Nanobody mutations against regulatory protein MunI

The target was regulatory protein MunI from Candidatus Roizmanbacteria, possibly just one domain of it. The site was a patch of helices and adjoining loops with charged, polar and hydrophobic side chains.

Target sequence: MKYKHTYGRLGKEISRIRKAKDISQDNLAVNCNIDRSYLSEIEEGKANPSLKILCNIADGLNIQISQLFINI

Starting nanobody: QVQLVESGGGSVQAGGSLRLSCAASGSTSSIKTMAWFRQAPGKGREGVAVIGRKTNYADAVKGRFTISQDNAKNTLYLQMNSLKPEDTAMYYCAADIFRITGTYPYELDLYNYWGQGTQVTVSS

Predicted structure:
């Protein structure tokens, strides 16, 4: 898969910030209007989320979307 | 949504004291975590103290600095006693609408709101 490591790093960053802010996958998924299982796939780097989904995730984490990419 | 303005910086001789203030305005009822960070010349920004669910201090300032807040005035304070030249830095107020937990609450990207900073200079 051509971009496998990029999705993996992105998913790890989402997971790191979510956990550091004490936000459950269930709560973030509800705020983003996505299934918790889909959020889990995103965090594991196994999904190809759209920019719209990433913007919603960033809003749900109370960060600028650029912060998801700082450590990539 | 949230604006932070620091004040109370200045110059002091080693052994002296300063009290920093951070006034929060805007959607302040949503704030769950506030913190002080600092940045010395030529160095990265580092955590000093965090007040949220629990109060945490960086090792370098434990016993000398005290973080507190006045919720009625939406103001965060940093009382700095026994100041040393190595405390010289720009001091920043930071905040977020989530409780920040875990063993390392000083990662910069966990905080969405930042003040512009106030300078503290400690001379020997």
């Amino acid at each position: 898969m051509k971009y496998k490591h990029t999705y993996g790093r992105l998913g790890k960053e989402i997971s790191r910030i979510r956990k550091a802010k004490d936000i459950s996958q269930d709560n973030l998924a509800v705020n983003c209007n996505i299934d918790r299982s889909y959020l889990s796939e995103i965090e594991e780097g196994k999904a190809n989320p759209s920019l719209k989904i990433l913007c919603n995730i960033a809003d749900g984490l109370n960060i600028q979307i650029s912060q998801l990419f700082i450590n990539i | 949504q949230v604006q932070l303005v620091e004040s109370g910086g200045g110059s002091v001789q080693a052994g002296g004291s300063l009290r920093l203030s951070c006034a929060a305005s805007g959607s302040t009822s949503s704030i769950k975590t506030m913190a002080w960070f600092r940045q010395a010349p030529g160095k990265g920004r580092e955590g000093v103290a965090v007040i949220g669910r629990k109060t945490n201090y960086a090792d370098a300032v434990k016993g000398r600095f005290t973080i507190s807040q006045d919720n009625a005035k939406n103001t965060l304070y940093l009382q700095m006693n026994s100041l040393k030249p190595e405390d010289t830095a720009m001091y920043y107020c930071a905040a977020d609408i989530f409780r920040i937990t875990g063993t390392y609450p000083y990662e910069l990207d966990l905080y969405n709101y930042w003040g512009q900073g106030t300078q503290v200079t400690v001379s020997s």

All structures and outcomes here were computed, and none was tested experimentally. Nanobody numbering is sequential rather than Kabat. Mutations were in the nanobody's CDR3 loop unless noted, and each mutant was compared with the running best. That was initially the starting nanobody, which could not be placed reliably on the target, so its residues had no assignable contacts.

The first mutant had serine in place of Ile97, tryptophan in place of Phe98 and lysine in place of Asn112. It was predicted to be deleterious. Its placement stayed uncertain, leaving no contacts to explain why.

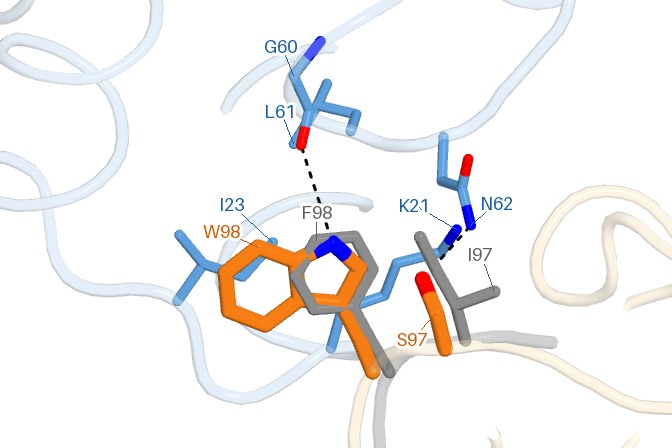
Tryptophan 98 and serine 97 near target Lys21, Ile23 and Asn62, with old side chains gray, new ones orange and target residues blue. These views use one predicted model apiece and draw its polar contacts as dashes; a bond that most other predictions lack is treated as absent in the text.

Next came glutamate in place of Asp96 and leucine in place of Ile100. This chemically conservative pair was predicted to be deleterious, and no dependable interface emerged.

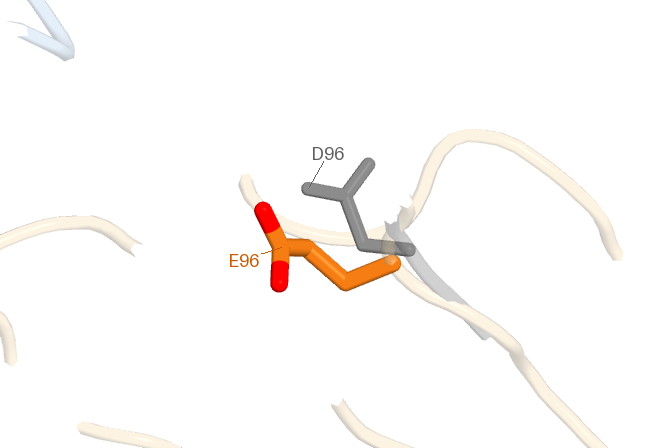
Glutamate in place of Asp96, with the old binder overlaid on the new pose and no target residue nearby.

Asparagine in place of Asp96 removed a charge, while leucine in place of Asn112 added hydrophobicity. The combination was predicted to be deleterious, again without a settled position on the target.

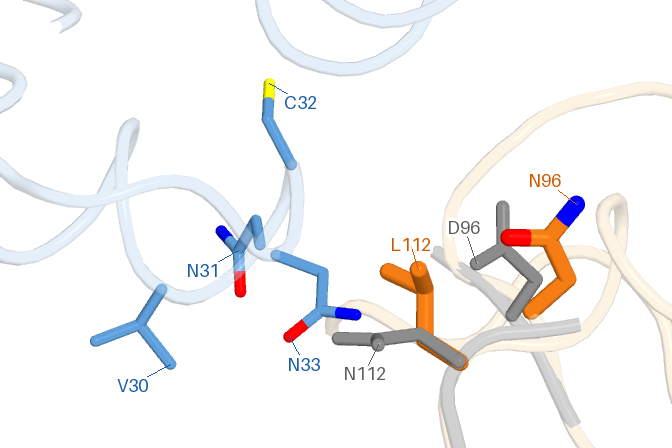
Leucine 112 and asparagine 96 near target Val30 to Asn33, with the old binder overlaid on the new pose.

Another mutant carried serine in place of Asp96, alanine in place of Arg99, asparagine in place of Thr101 and leucine in place of Tyr113. Predicted to be deleterious, it also gave no trustworthy contacts.

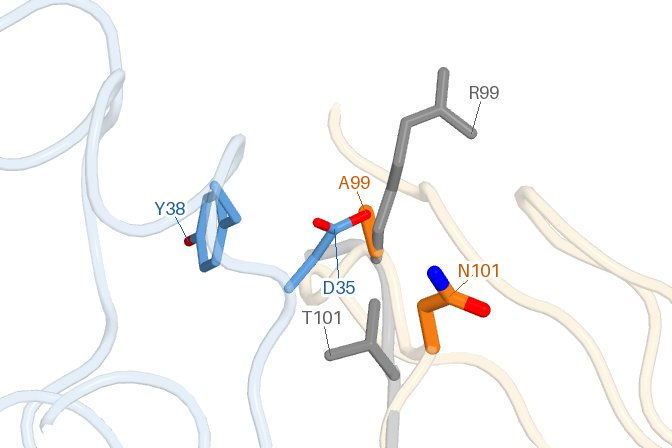
Asparagine 101 and alanine 99 near target Asp35 and Tyr38, with the old binder overlaid on the new pose.

Leucine in place of Thr101 was paired with isoleucine in place of Leu110. These mutations were predicted to be deleterious, and the binding mode remained unresolved.

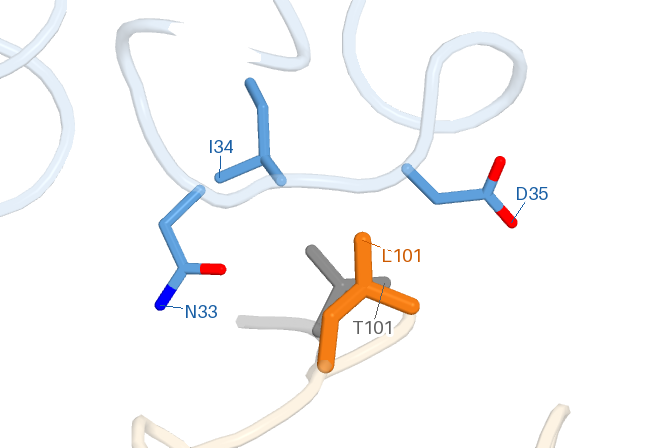
Leucine 101 near target Asn33, Ile34 and Asp35, with the old binder overlaid on the new pose.

Glutamate in place of Asp96 returned, now with glutamine in place of the aromatic Phe98. The result was predicted to be deleterious, with no firm pose to interpret.

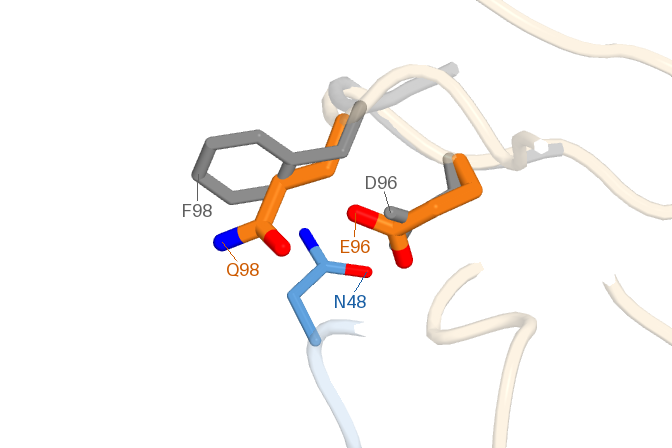
Glutamine 98 and glutamate 96 near target Asn48, with the old binder overlaid on the new pose.

Serine in place of Thr101 came with proline, which restricts the backbone, in place of Leu110. This mutant was predicted to be deleterious and could not be located reliably either.

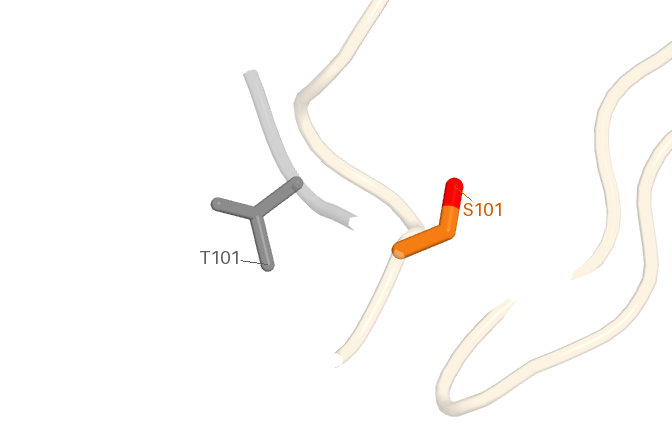
Serine in place of Thr101, with the old binder overlaid on the new pose and no target residue nearby.

Serine in place of Ile97 and tryptophan in place of Phe98 were then combined with serine in place of Thr101. The set was predicted to be deleterious. Its pose was doubtful too, and the starting nanobody remained the running best.

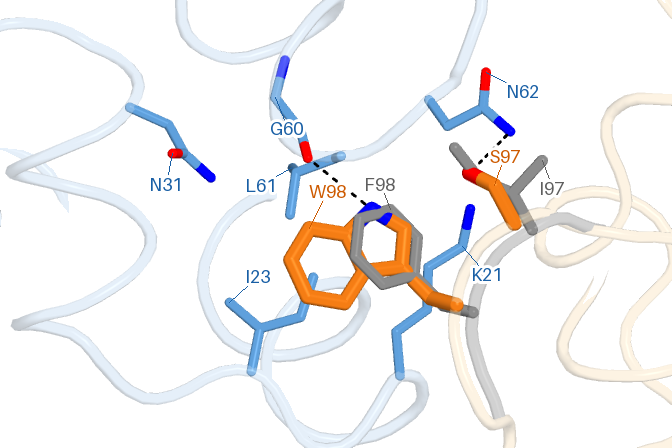
Tryptophan 98 and serine 97 near target Lys21, Ile23, Leu61 and Asn62.

The next mutant had alanine in place of Leu108 and glutamate in place of Asp109, neither with a known contact. It was predicted to be beneficial and became the running best. A credible pose appeared, in which Glu109 formed a salt bridge with target Arg16 and lay against target Gln67, while Ala108 made no lasting contact. Glutamate's extra reach may have helped, though losing the leucine could also have mattered.

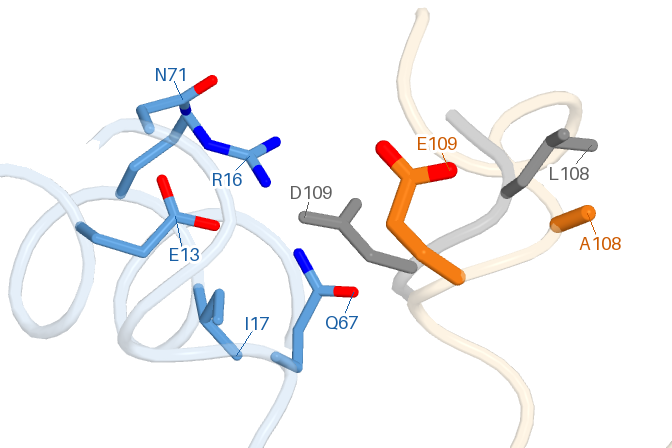
Glutamate 109 and alanine 108 near target Arg16, Ile17 and Gln67.

Tryptophan in place of Phe98, glycine in place of Pro105 and lysine in place of Asn112 followed. Phe98 had rested against target Lys21, Ile23, Leu61 and Asn62. Asn112 had hydrogen-bonded to target Asn62 and Gln64, and Pro105 had no steady partner. The mutant was predicted to be beneficial and was carried forward.

Trp98 kept the contacts with target Lys21 and Ile23 and added a hydrogen bond to the backbone of target Gly60. Lys112 leaned on target Asn62 without the former hydrogen bonds, and Gly105 stayed uninvolved. The nanobody's Asp96 and Ile100 gained contacts with target Asn62 and Lys21, respectively. Tryptophan's ring NH, a donor that phenylalanine lacks, plausibly contributed, although its effect was not isolated.

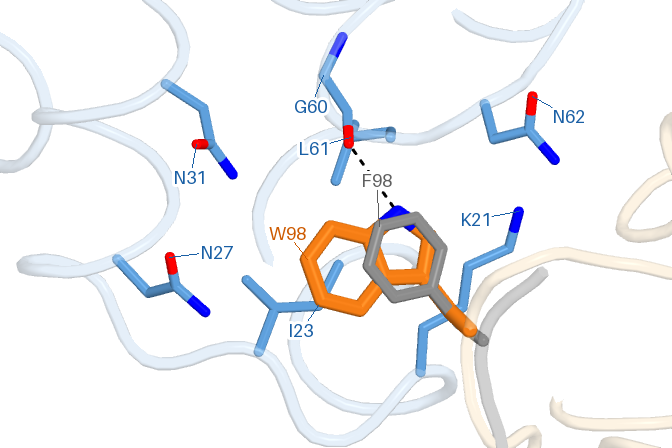
Tryptophan in place of Phe98 near target Lys21, Ile23, Gly60 and Asn62.

Lysine in place of Met34 (CDR1) and isoleucine in place of Thr55 (CDR2) were tried with serine in place of Ile97 and methionine in place of Arg99. The first two positions had no steady contacts, Ile97 had touched target Asn62, and Arg99 had formed a salt bridge with target Asp22. Together they were predicted to be beneficial, giving a new running best.

Ser97 hydrogen-bonded to target Asn62, Met99 only grazed target Ala20 to Asp22, and Lys34 and Ile55 remained out of contact. Arg53 in CDR2 took over the bridge to target Asp22, while Trp98 gained target Asn62 and Leu110 gained target Lys21. A hydroxyl may suit the asparagine's amide better than a hydrocarbon does. Ser97, Trp98 and Lys112 had fared poorly together in the first mutant, so their value apparently depended on the surrounding sequence.

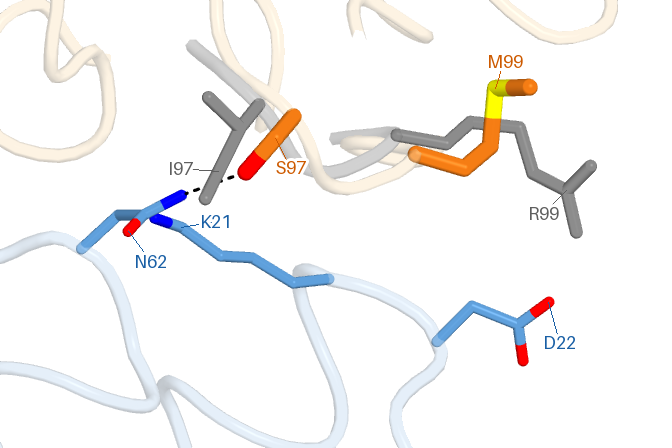
Methionine 99 and serine 97 near target Lys21, Asp22 and Asn62.

The following mutant had methionine in place of Trp98, isoleucine in place of Thr101, glutamine in place of Glu107 and asparagine in place of Lys112. Trp98 had contacted target Lys21, Ile23, Gly60 and Asn62, and Thr101 had hydrogen-bonded to the backbone of target Ala20. Glu107 had formed a salt bridge with target Arg16, and Lys112 had touched target Asn62. The set was predicted to be strongly deleterious and was dropped. The pose became unreliable, perhaps because a ring donor, a hydroxyl and an acidic charge disappeared together.

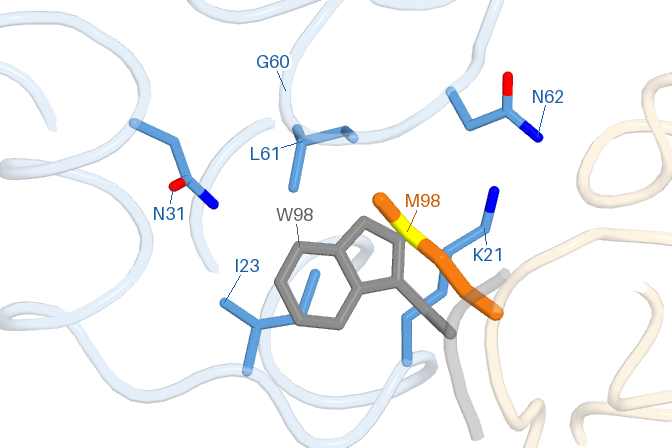
Methionine in place of Trp98 near target Lys21, Ile23, Gly60 and Asn62.

Serine in place of Lys54 (CDR2) accompanied leucine in place of Ser97 and asparagine in place of Trp98. Lys54 had no steady partner, Ser97 had bonded to target Asn62, and Trp98 had the contacts just described. This mutant was predicted to be strongly deleterious and was set aside.

Ser54 and Leu97 made no lasting contact. Asn98 still met target Lys21 and Ile23, but not Gly60 or Asn62. The nanobody's Ile100 lost target Lys21, though Tyr104 reached target Arg16. Leucine cannot replace serine's hydrogen bond, and asparagine was probably too small to stand in for tryptophan.

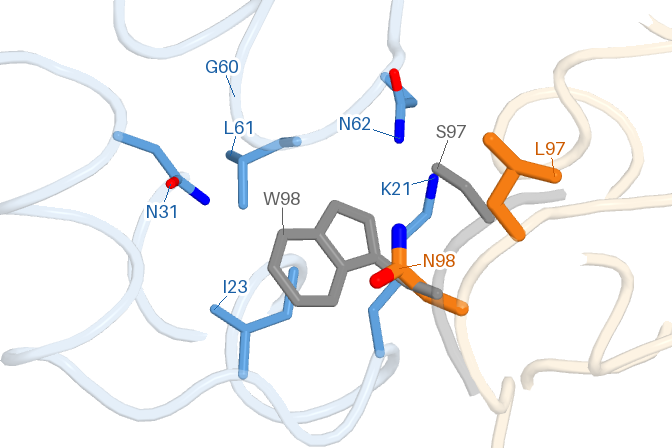
Asparagine 98 and leucine 97 near target Lys21, Ile23, Gly60 and Asn62.

Threonine in place of Asp96 came with tryptophan in place of Thr101 and phenylalanine in place of Glu109. Asp96 had formed a salt bridge with target Lys21 and a hydrogen bond with target Asn62. Thr101 had bonded to target Ala20, and Glu109 had rested on target Gln67. Predicted to be strongly deleterious, the combination was not kept. No reliable pose survived, possibly because the salt bridge was removed and bulky rings displaced polar side chains.

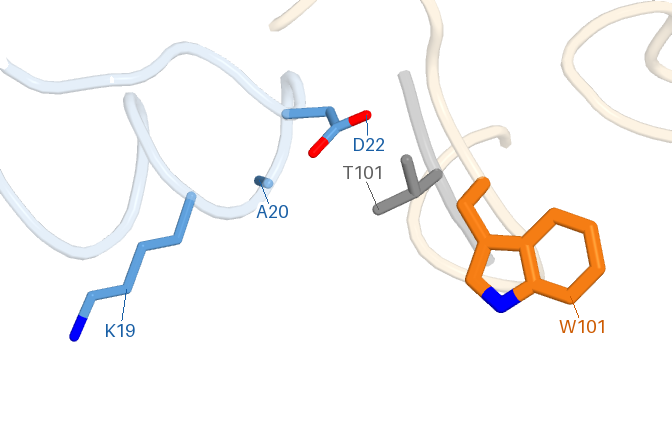
Tryptophan in place of Thr101 near target Lys19, Ala20 and Asp22, with the mutant overlaid on the earlier pose.

Alanine in place of Gly102 and aspartate in place of Thr103 altered positions with no steady target contact. The pair was predicted to be beneficial and became the running best. Neither new residue engaged the target, but neighboring Thr101 now also nestled against target Ala20. An indirect effect on loop shape was possible, though the contacts did not establish it.

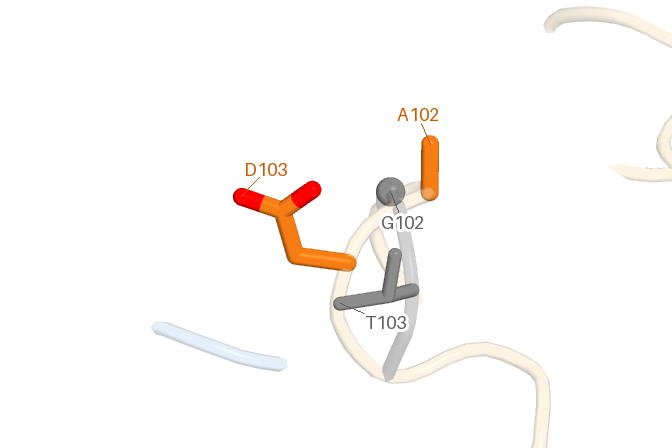
Alanine 102 and aspartate 103, with no target residue close enough to draw.

Valine in place of Thr28 (CDR1), threonine in place of Asn56 (CDR2) and phenylalanine in place of Tyr106 also changed residues without steady contacts. They were predicted to be neutral and were not retained. The replacements stayed off the target too, which probably explained the lack of change.

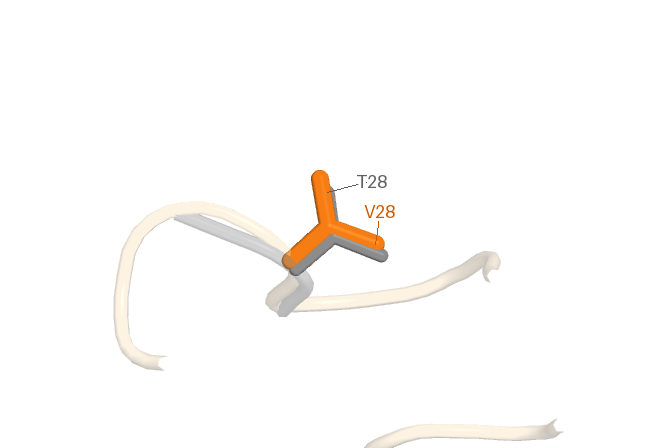
Valine in place of Thr28, with no target residue close enough to draw.

The best design overall carried Lys34, Ile55, Ser97, Trp98, Met99, Ala102, Asp103, Gly105, Ala108, Glu109 and Lys112. It was predicted to be far better than the start, with moderate confidence in its interface.

Final nanobody: QVQLVESGGGSVQAGGSLRLSCAASGSTSSIKTKAWFRQAPGKGREGVAVIGRKINYADAVKGRFTISQDNAKNTLYLQMNSLKPEDTAMYYCAADSWMITADYGYEAELYKYWGQGTQVTVSS

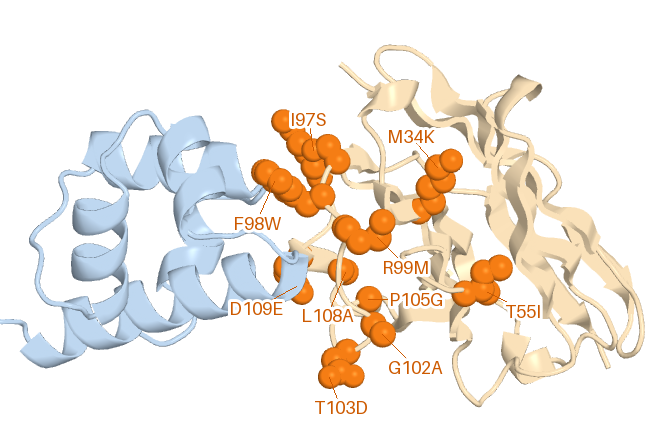
The whole final complex, with the target pale blue, the nanobody pale orange and changed side chains as orange spheres.

The predictions favored an interface carried mostly by CDR3, although mutations came in groups and individual preferences remained inferences. Nanobody position 98 suited a large aromatic donor, tryptophan, lying against target Lys21, Ile23, Asn27 and Asn62 and bonding to the backbone of target Gly60. Small hydroxyl residues fitted at 97, facing target Asn62, and at 101, facing target Ala20. Charges were complementary: nanobody Asp96 met target Lys21, Glu107 met target Arg16, and Arg53 met target Asp22. Hydrophobic support came from nanobody Ile100 and Leu110 around target Lys21 and from Tyr104 on target Ala20, while Glu109 and Lys112 rested on target Gln67 and Asn62. The predictions disfavored combinations that shrank Trp98, put larger hydrophobic residues at 97, 101 or 109, or removed the acids at 96 and 107.